# Designing a minibinder for a bacterial DUF4160 protein

How do you cover an oily patch that is ringed by charges? That is the problem posed by this site on a bacterial DUF4160 domain-containing protein. Leucines and a phenylalanine lie where strands meet a helix, with arginines, histidines and acidic residues close by. Burying nonpolar surface is generally favorable, but polar groups that lose their water need new partners.

Target sequence: MPTVQQIPGPYRLYFYSFDCTEPPHVHVQRERMVCKFWLDPLMLCDNHGFTPHELRKIRHLIERYNDHIMEAWYEHCGETPDYD

Starting binder sequence: MKMEETKEYKEFMKKKRELQKKHGKKIGGVSFFLEPDGILYPNFVAEYDEAFDELADILEEFREKYLKKLKELSQ

Here is the predicted structure of the unmutated complex.
Amino acid sequence: MPTVQQIPGPYRLYFYSFDCTEPPHVHVQRERMVCKFWLDPLMLCDNHGFTPHELRKIRHLIERYNDHIMEAWYEHCGETPDYD
Amino acid sequence: MKMEETKEYKEFMKKKRELQKKHGKKIGGVSFFLEPDGILYPNFVAEYDEAFDELADILEEFREKYLKKLKELSQ
């Protein structure tokens, strides 16, 4: 599972190898809590254990580092940019 | 006791319906999960900063009130 590097805070952001057939998304973990966010548009997909206020913090984090996370997604999944 | 029959849930639903009128399709469905260890958390659909934040606030309010009610009833 590749981890997105250089994201500050207590969260591990990562991708599964088999997820590349889905639209861009990121998994977020802290301790035993995990959630999944779609990246375009930014939306909560699934949540196990995070409170609503912590999900708001996570959304702001993903929003702040969106370009970095999207770049990591395409590097992980091997998709070439579509210029058209 | 059913969550949906409590006054706390009905108050939440009134606020959620008001947010849905304000934000339209940006506010979607909500479901709640209560784990055996007492953790209550939601899954929900919301787009954009304002809609997400407002929904998260009323969800947290409901979560805190409902957990307090459950603790009081278990005494």

The 75-residue binder meets the site with its second strand, its second helix and nearby loops. Each variant is made from, and compared with, the parent sequence, meaning the best design up to that point. Every structure and every effect on binding here is computed, not measured.

## The second strand

What does F44E, in the binder's second strand, do?

Result: The variant is predicted to bind far more weakly. Binder F44 rests against target L44 and L55, and with glutamate there is no reliable model of the complex. The likely cause is that a charged group makes a poor substitute for a ring against leucines.

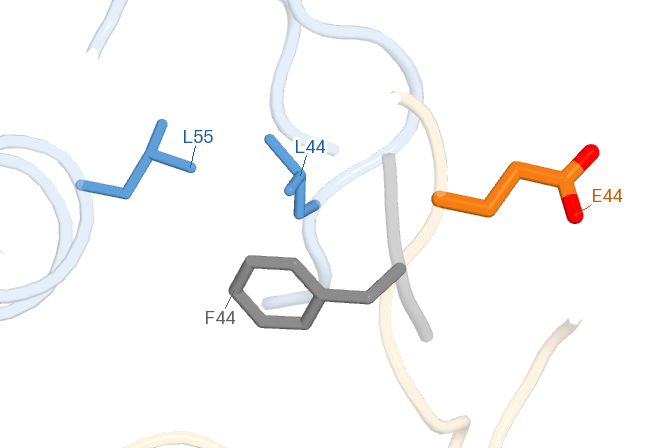
F44E beside target L44 and L55, with the old side chain gray, the new one orange and target residues blue. The close-ups each come from a single predicted structure, whose polar contacts are dashed; some don't hold up in repeat predictions, and the text doesn't count them.

What about I39V with F44A, both in the same strand?

Result: The pair is expected to reduce affinity greatly. Binder I39 only grazes target R32 and G49, whereas F44 covers the leucines. The variant cannot be placed with confidence. Losing the ring is the likelier cause, though the mutations are not tested separately.

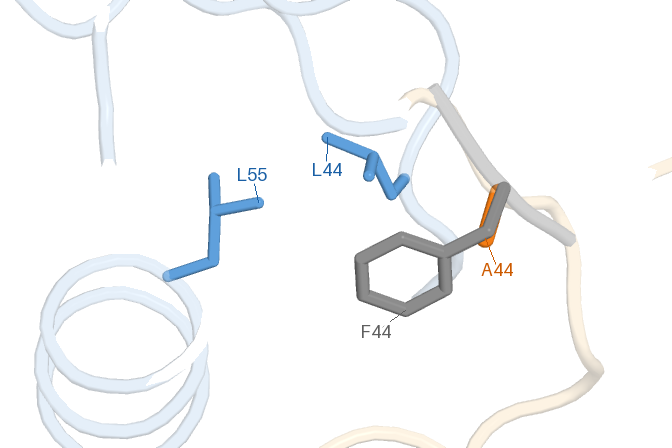
F44A beside target L44 and L55.

How does I39R fare?

Result: It is predicted to bind more tightly and becomes the parent sequence. The arginine lies against target G49, which isoleucine only brushed. Elsewhere, binder E60 gains a hydrogen bond to the backbone of target H53, while binder D49 stops packing against target R59. The new contacts may outweigh the cost of placing a positive charge near target R32.

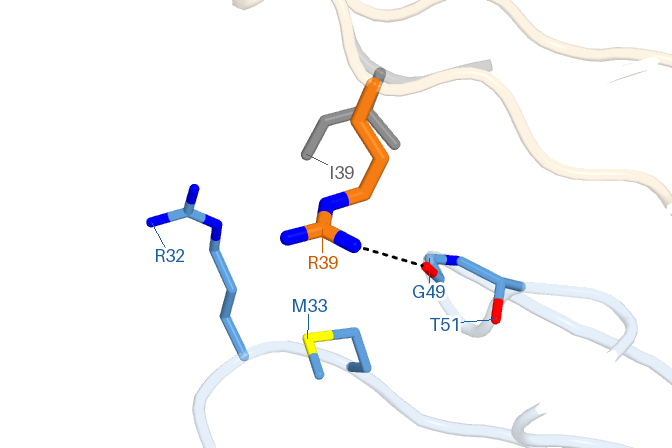
I39R with target R32, M33, G49 and T51.

## The helix and strand side by side

Does E60D, in the binder's second helix, make a difference?

Result: It is expected to hurt binding. Like glutamate, the shorter aspartate touches target P52 and H53 and hydrogen-bonds to the H53 backbone. Binder D49 even picks up packing and a salt bridge with target R59. These contacts do not explain the decline.

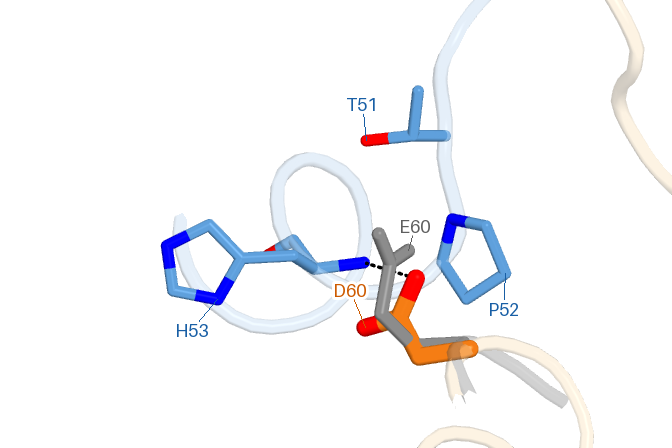
E60D with target T51, P52 and H53.

Back on the strand, what does Y41I do?

Result: Much weaker binding is predicted. Binder Y41 lies across target N47, H48 and G49 and hydrogen-bonds to H48. The variant has no dependable bound arrangement. Isoleucine suits strands, but it has neither a flat ring nor a hydroxyl, and probably fits this stretch poorly.

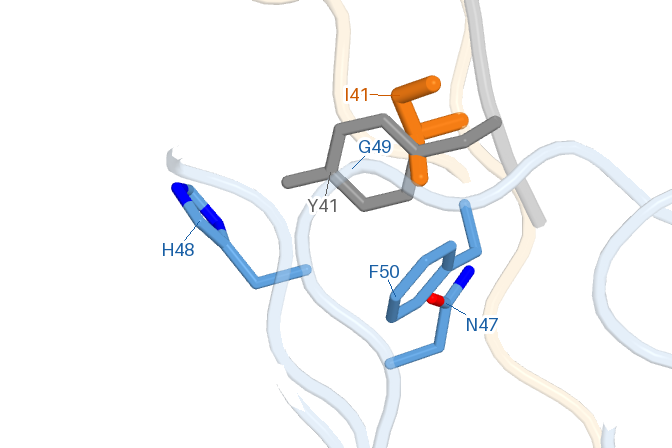
Y41I with target N47, H48, G49 and F50.

What happens when Y41D is combined with F44T?

Result: A large drop in affinity is expected. Small polar side chains replace both binder rings, one over target N47 to G49 and the other against target L44 and L55. The binder's placement becomes uncertain, and either mutation could be responsible.

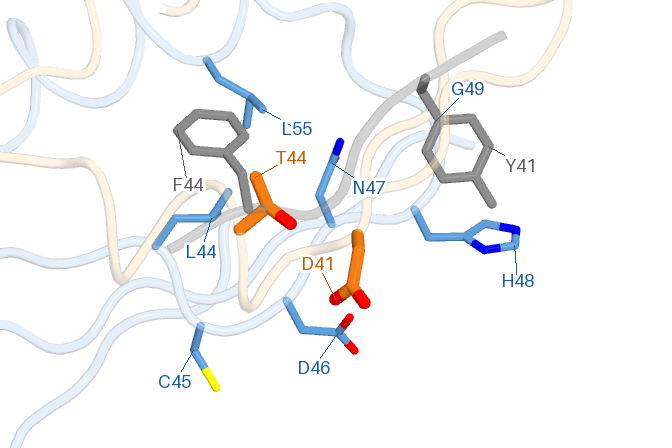
Y41D and F44T overlaid on the parent's pose, with target L44 through G49 and L55.

How does the second helix respond to F52L?

Result: This variant is predicted to bind far more weakly. Binder F52 nestles among target F37, L55, R56 and R59, and no convincing complex emerges with leucine. Since leucine is also hydrophobic, the position seems to depend on the ring's size and flat shape.

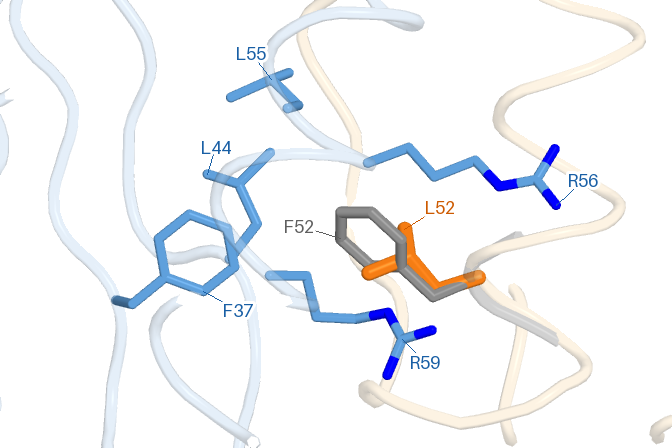
F52L overlaid on the parent's pose, with target F37, L44, L55, R56 and R59.

And D49A, at the beginning of that helix?

Result: It is expected to enhance affinity and joins I39R in the parent sequence. Binder D49 only skims target R59, and alanine lightly touches both R59 and E63. The aspartate sits near target E63 in the starting design, so removing its charge may ease repulsion. The gain comes despite binder D53 losing a salt bridge to target R59.

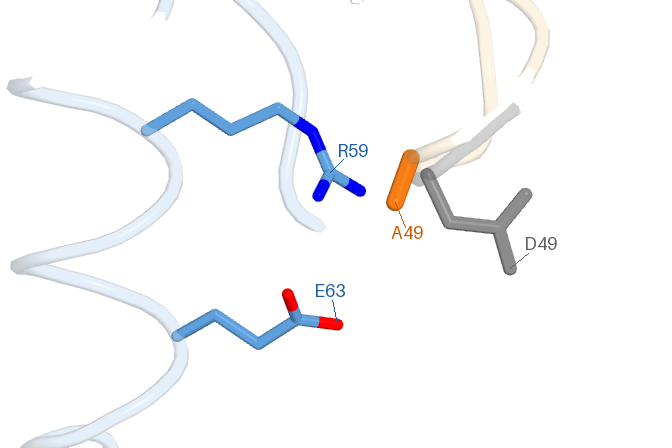
D49A with target R59 and E63.

What comes of pairing Y41Q in the strand with D57W in the helix?

Result: Together they are expected to hurt binding badly. Glutamine removes the ring lying over target N47 to G49. Tryptophan removes a carboxylate that hydrogen-bonds to target H53 and pairs with target R56. No trustworthy bound structure results, and the blame cannot be divided between the mutations.

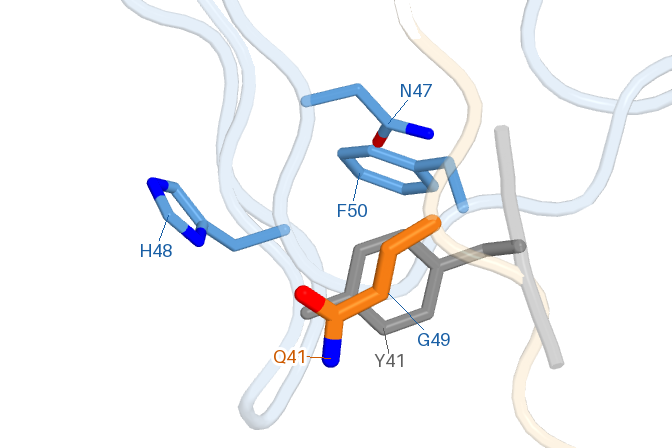
Y41Q overlaid on the parent's pose, with target N47, H48, G49 and F50.

## The loops flanking the strand

What does the charge reversal E47K do in the loop after the strand?

Result: Predicted affinity is essentially unchanged, and the parent sequence keeps E47. Both side chains lean on target M43. That contact probably uses the hydrocarbon stem they share, leaving the charge at the tip with little influence.

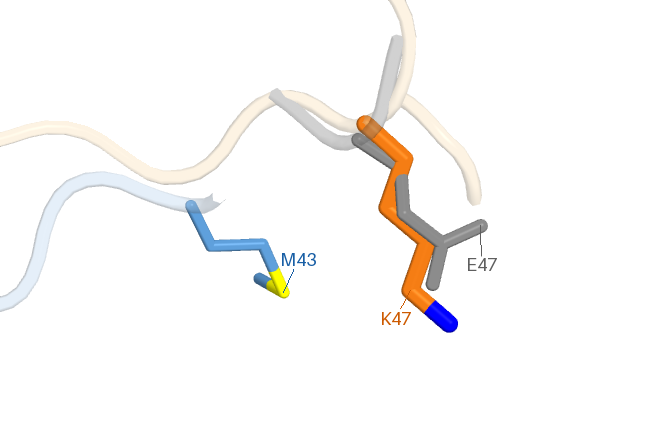
E47K beside target M43.

What about D37L, in the loop before the strand?

Result: The mutation is expected to reduce affinity sharply. Binder D37 forms a salt bridge with target R32, which leucine cannot do, and the variant finds no well-defined position on the target. The charge pair may anchor this end of the strand.

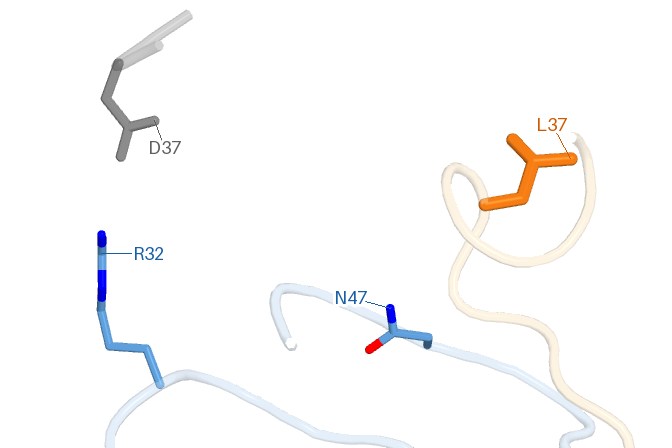
D37L overlaid on the parent's pose, with target R32 and N47.

## The helix face and its surroundings

What is the effect of F52P?

Result: Binding is predicted to be far weaker. The ring that fits among target F37, L55, R56 and R59 is gone, and the complex cannot be modelled reliably. Proline also lacks the backbone NH used in helical hydrogen bonding, so it may distort the binder's helix.

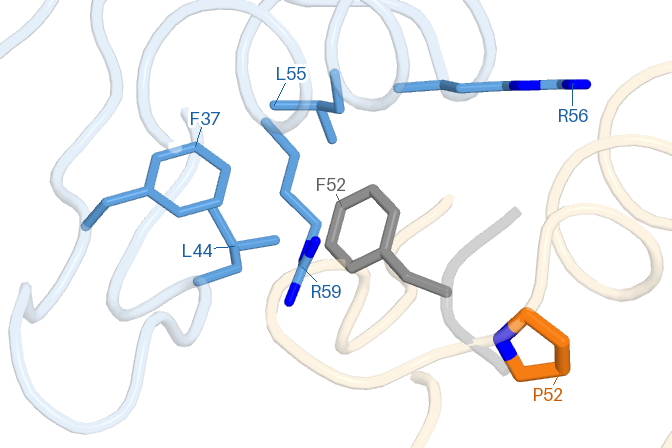
F52P overlaid on the parent's pose, with target F37, L44, L55, R56 and R59.

How do F52W and L59Y fare together in the helix?

Result: The variant is predicted to bind much more weakly. In the parent, binder F52 sits against target F37 and its neighbors, while binder L59 touches target P52. Both replacements are bulkier, and the binding mode becomes unclear. Crowding is plausible at either position.

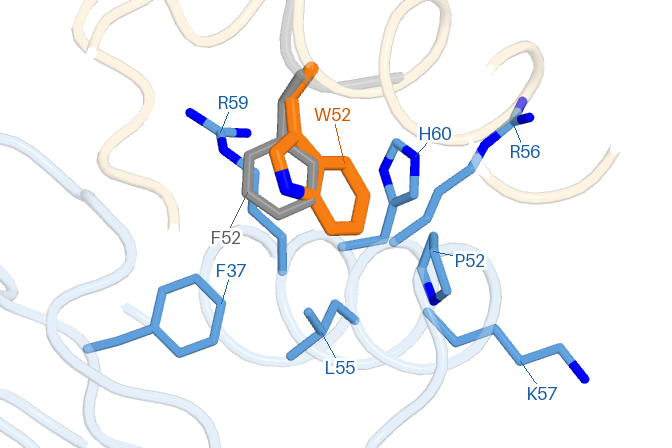
F52W overlaid on the parent's pose, with target residues including F37, L55, R56 and R59.

What follows from R39E in the strand plus D53M in the helix?

Result: A steep loss of affinity is predicted. In this parent, binder D53 lies against target R56, forms a salt bridge with it and hydrogen-bonds to target H60. Methionine cannot reproduce that polar chemistry. Glutamate at binder position 39 might seem to suit target R32, but it may sacrifice the contact with target G49. Without a credible model of the variant's complex, the cause remains open.

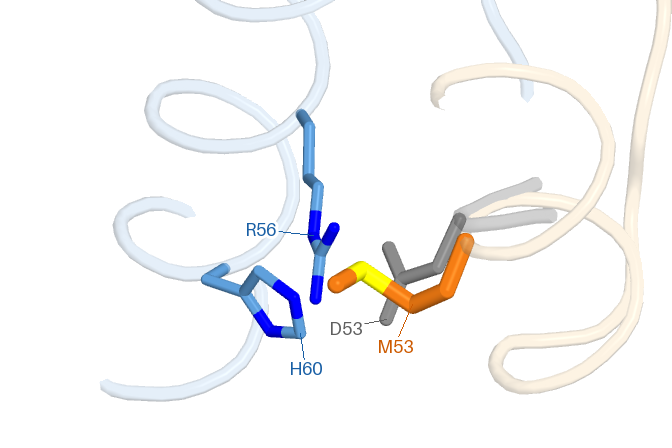
D53M overlaid on the parent's pose, with target R56 and H60.

What about F33H in the first strand with Y48D, just before the second helix?

Result: The pair is expected to help binding, and both mutations enter the parent sequence. Binder position 33 makes no consistent contact with the target before or after, and position 48 only grazes target R59 in both. Binder N43 loses a hydrogen bond to target D46. An acid near target R59 could be favorable, but the contacts offer no clear explanation, and neither mutation can be credited alone.

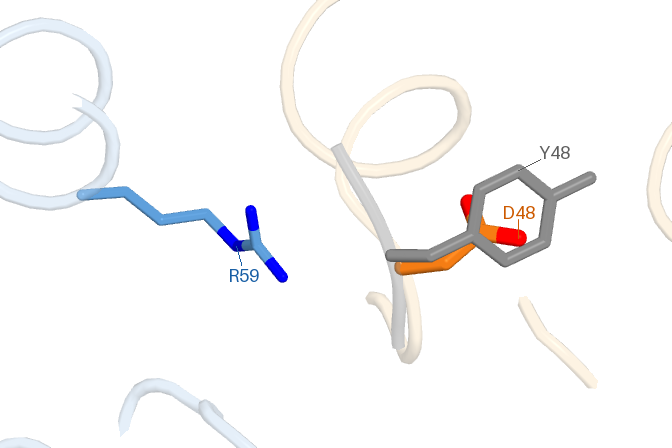
Y48D beside target R59.

Does lengthening a helix side chain with D53E change anything?

Result: The variant is predicted to bind about as tightly as its parent, so D53 stays. Either acid contacts target R56 and hydrogen-bonds to target H60. Glutamate adds a salt bridge to target R56 that this parent lacks, and binder R39 settles against target G49. Meanwhile, binder A56 loses its packing against target P52, and binder D57 its hydrogen bond to target H53. The gains and losses may cancel.

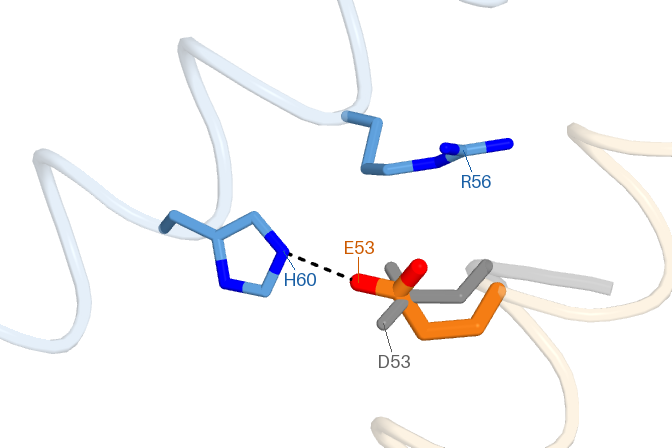
D53E with target R56 and H60.

Farther along the helix, what does R63V do?

Result: It is expected to reduce affinity, and the parent sequence keeps R63. The long arginine reaches target T51, while valine makes no lasting contact. Binder D57 also loses its hydrogen bond to target H53. Shorter reach is a likely reason, and valine's poorer fit in helices may contribute.

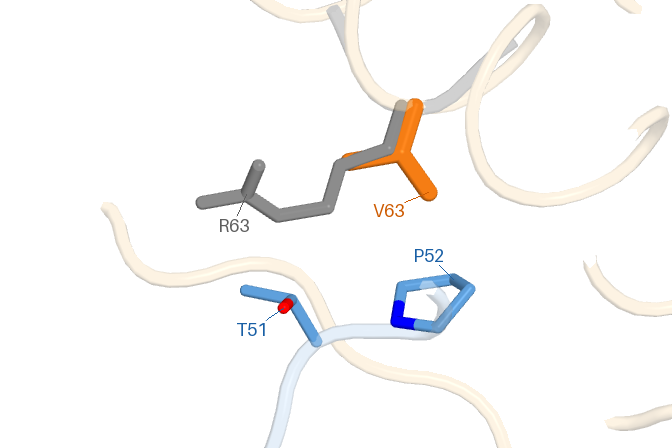
R63V with target T51 and P52.

## The whole interface

The best design carries I39R, D49A, F33H and Y48D. It is predicted to bind far more tightly than the starting design, and its interface is modelled with confidence.

Final binder sequence: MKMEETKEYKEFMKKKRELQKKHGKKIGGVSFHLEPDGRLYPNFVAEDAEAFDELADILEEFREKYLKKLKELSQ

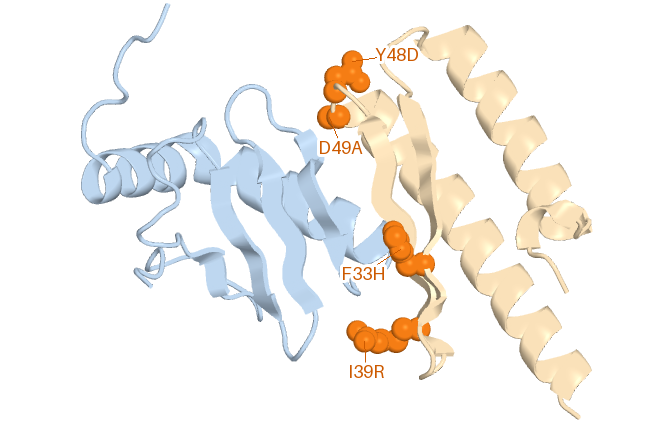
The final complex, with the target pale blue, the binder pale orange and side chains that differ from the start as orange spheres.

The predictions favor a binder built around aromatic side chains: F44 against target L44 and L55, Y41 across target N47 to G49, and F52 among target F37, L55, R56 and R59. Supporting them, binder P42 and N43 hydrogen-bond to target N47, and binder A56 and L59 cover target P52.

Around that core, they favor acids with specific partners: binder D37 for target R32, and glutamate over aspartate at binder position 60, beside target H53. Either acid serves at binder position 53. Binder D57 pairs with target R56, though it is never changed alone. Arginine is preferred to isoleucine at binder position 39 and to valine at 63, and alanine to aspartate at 49, while position 47 accepts either charge.

The changes to avoid, according to the predictions, are swapping the core rings for polar or aliphatic side chains, putting proline at binder position 52, enlarging positions 52 and 59 together, and replacing the acid that faces target R32 with a hydrophobic residue.